# Shaping a nanobody against a bacterial DNA cytosine methyltransferase

An aspartate juts from a helix of this bacterial DNA cytosine methyltransferase, offering a charged hydrogen-bond partner beside a patch of alanines. Our starting nanobody is modelled across both.

Target sequence: MKPILIGCEESQTICKAFRAAGFQAYSCDLLPTRGYPEWHYQANIMDVIPTRQWGLIILHPVCTAMAVSGNRWYGRGMPLHHKREQAIAWTVKLWELAKKHGNRVALENPVSVIFKHLPNVFYLQPHDHGHGETKKTGFALHNLEPLKPTNKVTGREQRIWKMPPSGTRKRDRSATYPGVAAAIVDQWGKCLI

Starting nanobody: DVQLQESGGGSVQAGGSLTLSCTASGLIVSISTLGWYRQAPGKERELIATIASGGVTNYKDSVQGRFIITRDNTGDNTKSTVTLQMNRLKPEDTAVYYCNTYNLVTQKRTWGQGTRVTVSS

In silico complex, binder last:
Amino acid sequence: MKPILIGCEESQTICKAFRAAGFQAYSCDLLPTRGYPEWHYQANIMDVIPTRQWGLIILHPVCTAMAVSGNRWYGRGMPLHHKREQAIAWTVKLWELAKKHGNRVALENPVSVIFKHLPNVFYLQPHDHGHGETKKTGFALHNLEPLKPTNKVTGREQRIWKMPPSGTRKRDRSATYPGVAAAIVDQWGKCLI
Amino acid sequence: DVQLQESGGGSVQAGGSLTLSCTASGLIVSISTLGWYRQAPGKERELIATIASGGVTNYKDSVQGRFIITRDNTGDNTKSTVTLQMNRLKPEDTAVYYCNTYNLVTQKRTWGQGTRVTVSS
């Protein structure tokens, strides 16, 4: 079984979910993880991807300059627009590198201009996977099918899942929702068996 | 907190079969990853089989094709039963078998008390 790489993930939310299911998963981030350092590359994702052939690469690149919520600073004609162009170029380069070294690739961002430049895009809302949150997340895919909706949480448990992933720490704000992580392990992990 | 109830261990001759069962109860256990570990005398605890919330399974190579893990999520997301069907048992399968859960919401593992399996030649 080829290993899994989760790029730009200091939280290890997806990495740990795959590990619990018996997959050989690693995380990568410039920041250290609070999870298991033995499964973490504290390094530039561009240096880690070419070190081996990966069965699955999932990437969470920085979205600051590319998210549509930032159009008033980074949009066409705005003073920081050049930073958006640089972020797009870097992210496309990351995507092409990942396709070269990964059998299956997914790249996640919020609603973002990057998806005009990447193929096979789909959007999900966390509530489709049991959470109370409806903010869209986009994925570009290579050799993967879009995630299908999974079980929804009802009753008292629904209140726990309506909160975003960790609001107590800046690093944890980008952590994947547990229901989305479960869907990733089940639906994309199946492709590696 | 997740509560685990294990059953099904015992003694059997080589070539025989046993079924282990574990019921997990607790917060949103329906999305937990369930699994079985074992620990032979004098050895480290090792992962044998896992089953994710949507049914994706993984097996240690030494049990692949002999052991079958299944799960049934009952009720309203608070109860899951995981079963390990162990076929063509060998003396080297003798160990204490532990049910395990990994809760994706809390990112916490919970272990069962252990069930002894003895396979005689």

All structures and binding effects here come from computation, and none is an experimental observation. Residues are numbered sequentially along each chain, without an antibody scheme.

## I31K

Problem: What happens when lysine replaces this CDR1 isoleucine?

Solution: The mutant is a far poorer predicted binder than the start. I31 rests against target W161 and P178, while the mutant has no reliable pose. A charge probably suits these nonpolar rings badly.

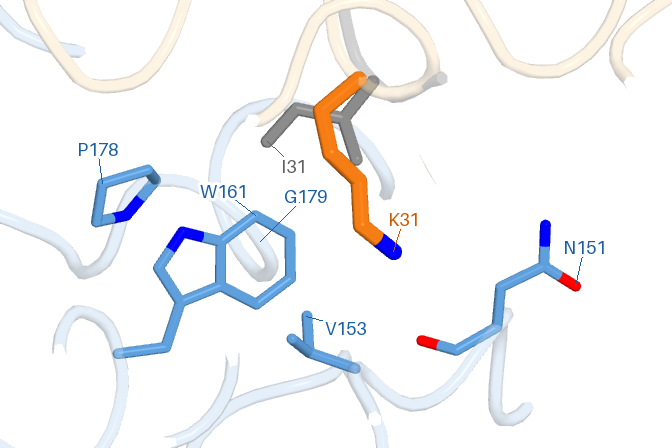
I31K overlaid on the earlier pose near target W161 and P178, with the old side chain gray, the new orange and target residues blue. Throughout, dashed lines are the polar contacts of just the one model drawn; only those that persist from model to model count as bonds in the text.

## I31L

Problem: How does leucine fare in the same place?

Solution: Computed binding goes up, and this mutant becomes the running best. Leucine touches the same target residues, W161 and P178, so the contacts alone leave the gain unexplained.

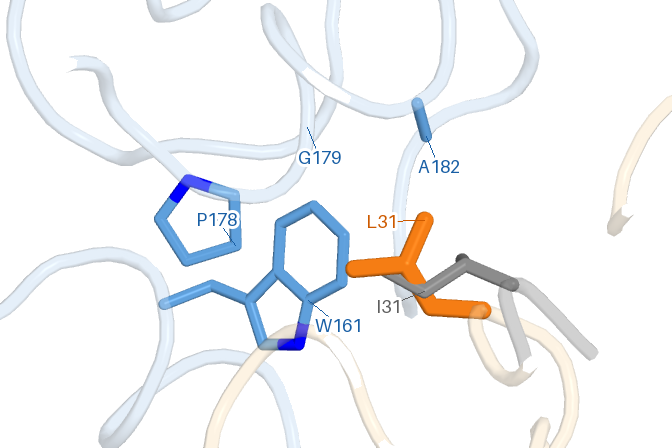
I31L beside target W161 and P178.

## Q107G

Problem: What if this CDR3 glutamine loses its side chain?

Solution: The predicted effect is strongly negative. Q107 hydrogen-bonds to target T13 and K16, whereas glycine makes no lasting contact. The amide likely anchors this part of the loop.

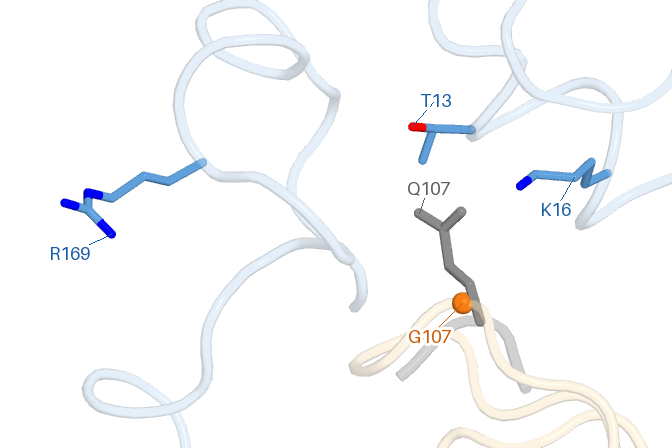
Q107G near target T13 and K16.

## L27I and Y102R

Problem: What follows from isoleucine in CDR1 together with arginine in CDR3?

Solution: The mutant is predicted to bind much worse. Beforehand, L27 only grazes target E157, while Y102 lies against target K16 and A20. Afterwards, no dependable pose emerges. Arginine may repel that lysine, but the mutations are not tested separately.

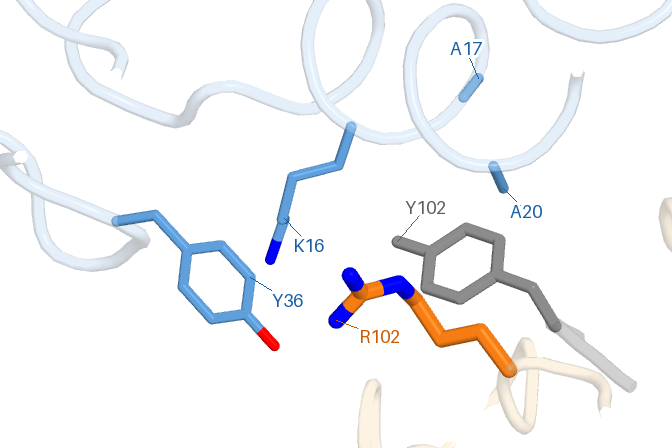
Y102R overlaid on the earlier pose near target K16 and A20.

## I28D

Problem: How does an acid at CDR1 position 28 affect things?

Solution: Computed binding goes down. In the running best, I28 meets target E157 and I160. Aspartate holds neither, perhaps repelled by the glutamate, and the backbone hydrogen bond from binder G55 to target D186 also disappears.

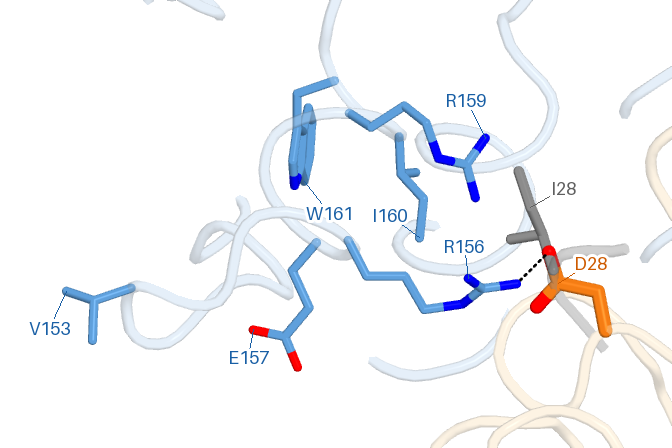
I28D near target E157 and I160.

## N58G

Problem: Suppose this CDR2 asparagine becomes glycine. What then?

Solution: We get a much poorer predicted binder. N58 hydrogen-bonds to the backbone of target A21, which glycine scarcely reaches. Binder G55 also loses its bond to target D186, suggesting that the side chain helps seat the loop.

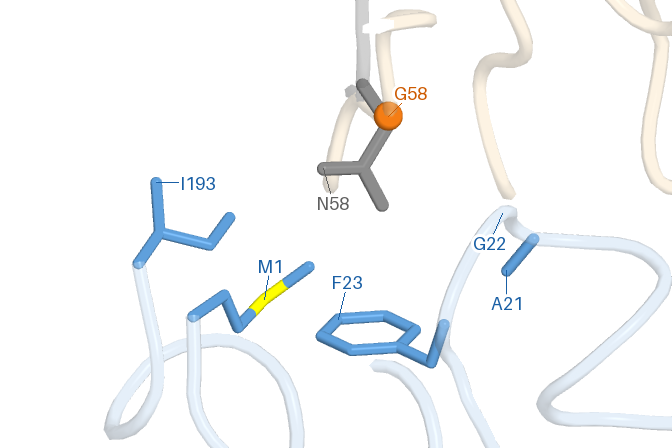
N58G beside target A21, G22 and F23.

## T33K

Problem: What does lysine do in place of this CDR1 threonine?

Solution: Computed binding drops sharply. T33 sits against target A20 and A21, and the mutant cannot be placed with confidence. Those alanines probably offer neither room nor compensation for a long, charged side chain.

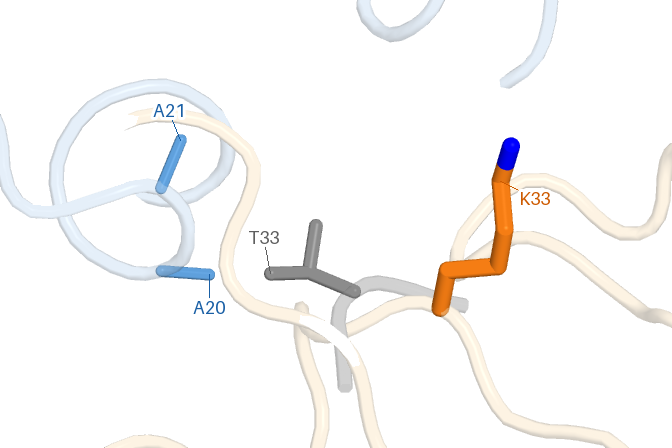
T33K with target A20 and A21.

## N58S and R109W

Problem: What about serine in CDR2 paired with tryptophan in CDR3?

Solution: The pair is predicted to bind far worse. Where R109 only brushes target A20, tryptophan presses against it and hydrogen-bonds to target Y36, and binder V56 gains target F23. However, S58 loses the bond to target A21, as binder G55 does to target D186. The CDR2 losses may outweigh the additions.

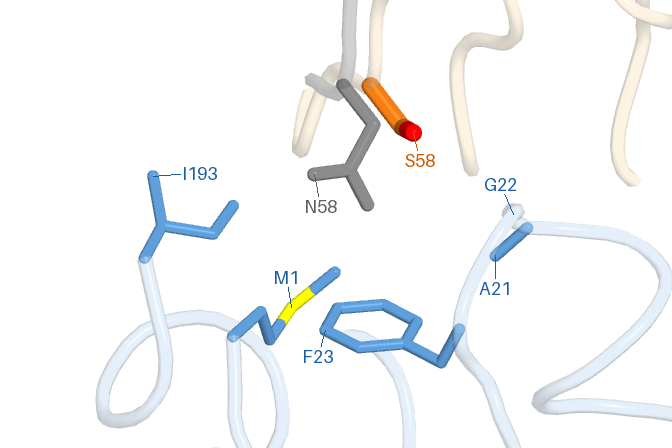
N58S near target A21, G22 and F23.

## L104I

Problem: Does swapping this CDR3 leucine for its isomer matter?

Solution: The predicted effect is large and negative. Isoleucine retains target A17, A181 and A182 and adds P178, yet binder G55 loses its bond to target D186. Branching nearer the backbone might shift how the nanobody sits, though the local contacts do not explain the drop.

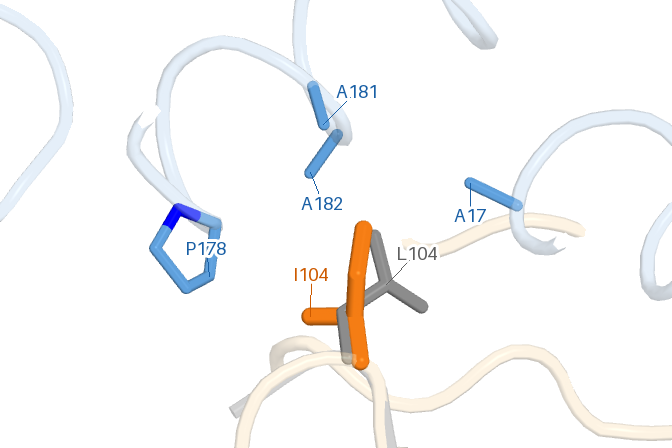
L104I among target A17, P178, A181 and A182.

## G54L and G55L

Problem: What happens if both CDR2 glycines become leucine?

Solution: Computed binding falls steeply. Both glycine backbones hydrogen-bond to target D186, while the mutant finds no convincing pose. Glycine permits backbone angles that leucine resists, and this turn may depend on them.

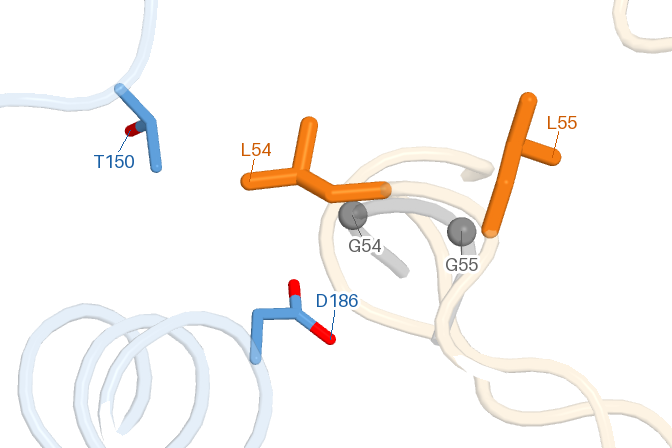
G54L and G55L near target T150 and D186.

## G55T and L104I

Problem: How does L104I fare alongside a threonine in CDR2?

Solution: This mutant is a far poorer predicted binder. T55 gives up the backbone bond to target D186 and merely skims K190. I104 trades target A181 for P178, and binder V56 gains target F23. Since L104I is costly alone, the share due to G55T is unclear.

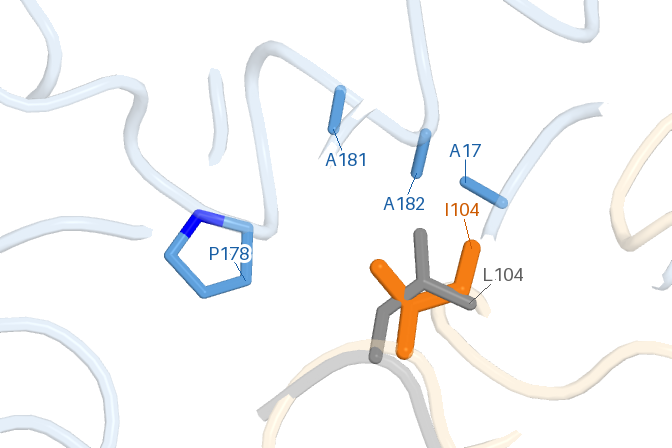
L104I in the double mutant, with target A17, P178, A181 and A182.

## I28W and G54R

Problem: What comes of tryptophan in CDR1 plus arginine in CDR2?

Solution: The predicted effect is heavily negative. In the running best, I28 touches target E157 and I160, and the G54 backbone bonds to target D186. The mutant has no trustworthy pose. Added bulk at either position could be responsible.

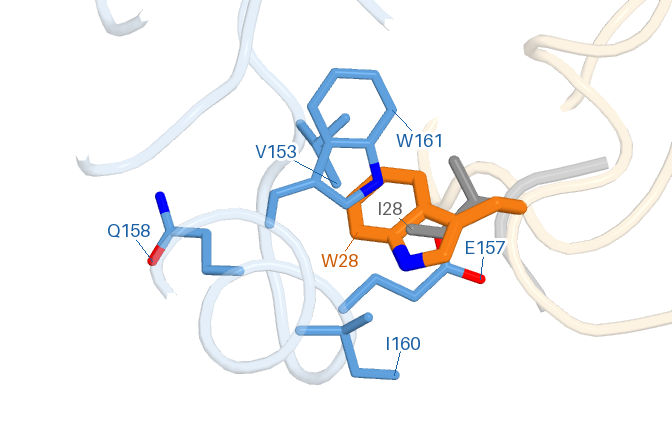
I28W overlaid on the earlier pose near target E157, I160 and W161.

## N58T

Problem: What does threonine do at CDR2 position 58?

Solution: It gives a better predicted binder, and N58T joins I31L in the running best. Threonine keeps the hydrogen bond to the backbone of target A21 and adds contact with F23. Its hydroxyl and methyl groups plausibly serve these polar and nonpolar neighbours together.

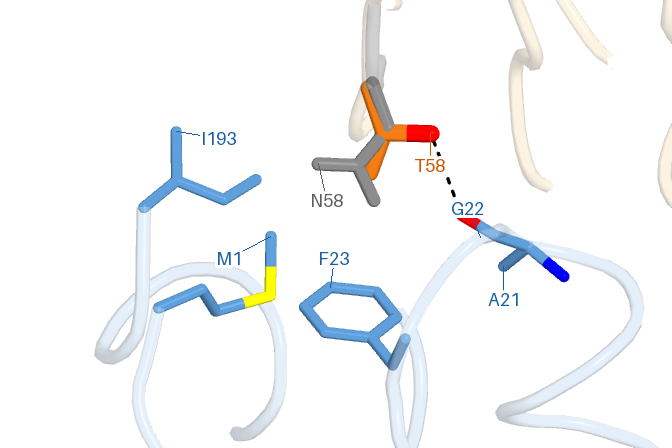
N58T beside target A21 and F23.

## T58S

Problem: What if we remove that methyl group?

Solution: Computed binding goes down a long way. Serine loses both the bond to target A21 and the contact with F23, only just reaching A21 and G22. A hydroxyl alone seems insufficient, and the methyl may both fill space and orient it.

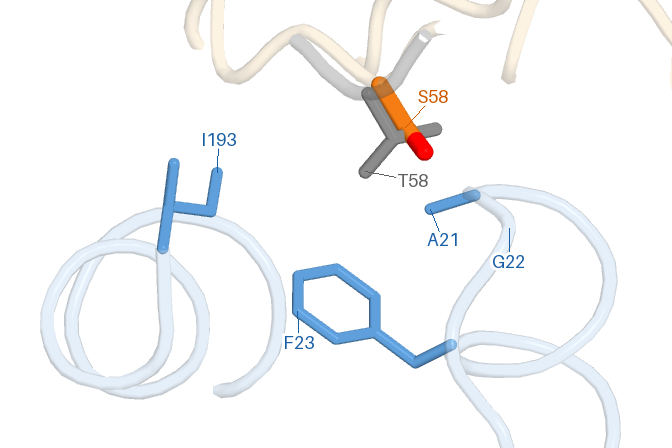
T58S near target A21, G22 and F23.

## L27F and T58V

Problem: How do phenylalanine in CDR1 and valine in CDR2 perform together?

Solution: Computed binding is essentially unchanged, so the running best keeps L27 and T58. Neither residue at binder position 27 holds a target contact. Valine lacks the hydrogen bond but nestles against target A21, G22 and F23, hinting that a branched shape can compensate.

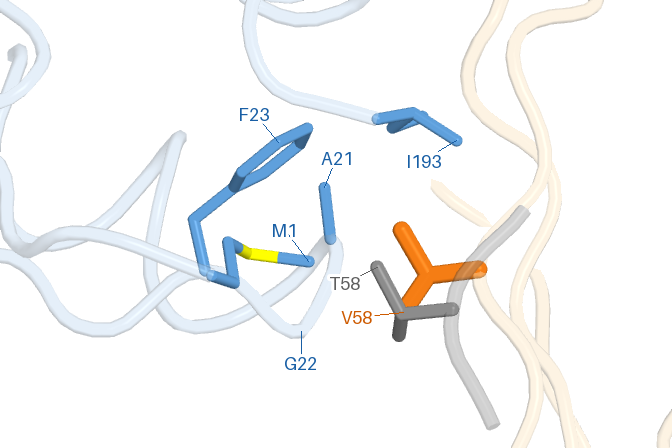
T58V beside target A21, G22 and F23.

## T33I and A52T

Problem: What results from isoleucine in CDR1 and threonine in CDR2?

Solution: The mutant is predicted to bind better and becomes the running best. I33 keeps contact with target A20 and A21. Where A52 hardly reaches target V185 and D186, T52 hydrogen-bonds to D186, although binder S53, G55 and V56 lose their bonds to it. Binder T58 also gains target G22. Either the new bond or a more hydrophobic cover for the alanines could explain the gain.

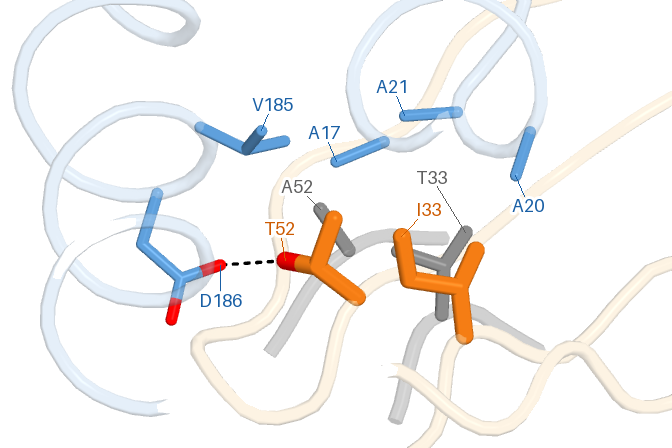
T33I and A52T with target A20, A21, V185 and D186.

## What this target wants

The overall best carries I31L, T33I, A52T and N58T. It is predicted to bind far better than the start, with a confidently modelled interface.

Final sequence: DVQLQESGGGSVQAGGSLTLSCTASGLIVSLSILGWYRQAPGKERELIATITSGGVTTYKDSVQGRFIITRDNTGDNTKSTVTLQMNRLKPEDTAVYYCNTYNLVTQKRTWGQGTRVTVSS

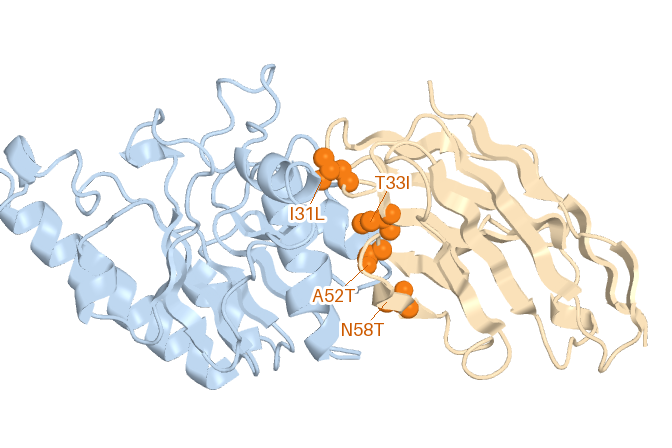
The final complex, with the target pale blue, the binder pale orange and the mutated side chains as orange spheres.

The predictions favor nonpolar side chains over the target's nonpolar patches: binder L31 and V105 on P178, I33 on A20 and A21, and L104 on A17 and A182. Shape matters too, with leucine preferred to isoleucine at both 31 and 104.

Around target D186, they favor hydrogen bonds from binder T52 and the G54 backbone, with V56 alongside. Binder position 58 suits a small branched residue, threonine or possibly valine, that reaches target A21 and F23. Near target K16, they favor keeping the binder's Y102 ring and Q107 amide.

On the binder, the predictions argue against lysine at 31 or 33, aspartate at 28, glycine or serine at 58, and glycine at 107. Arginine at 102 and larger residues at 54 and 55 also look unfavorable, though that evidence comes only from paired mutations.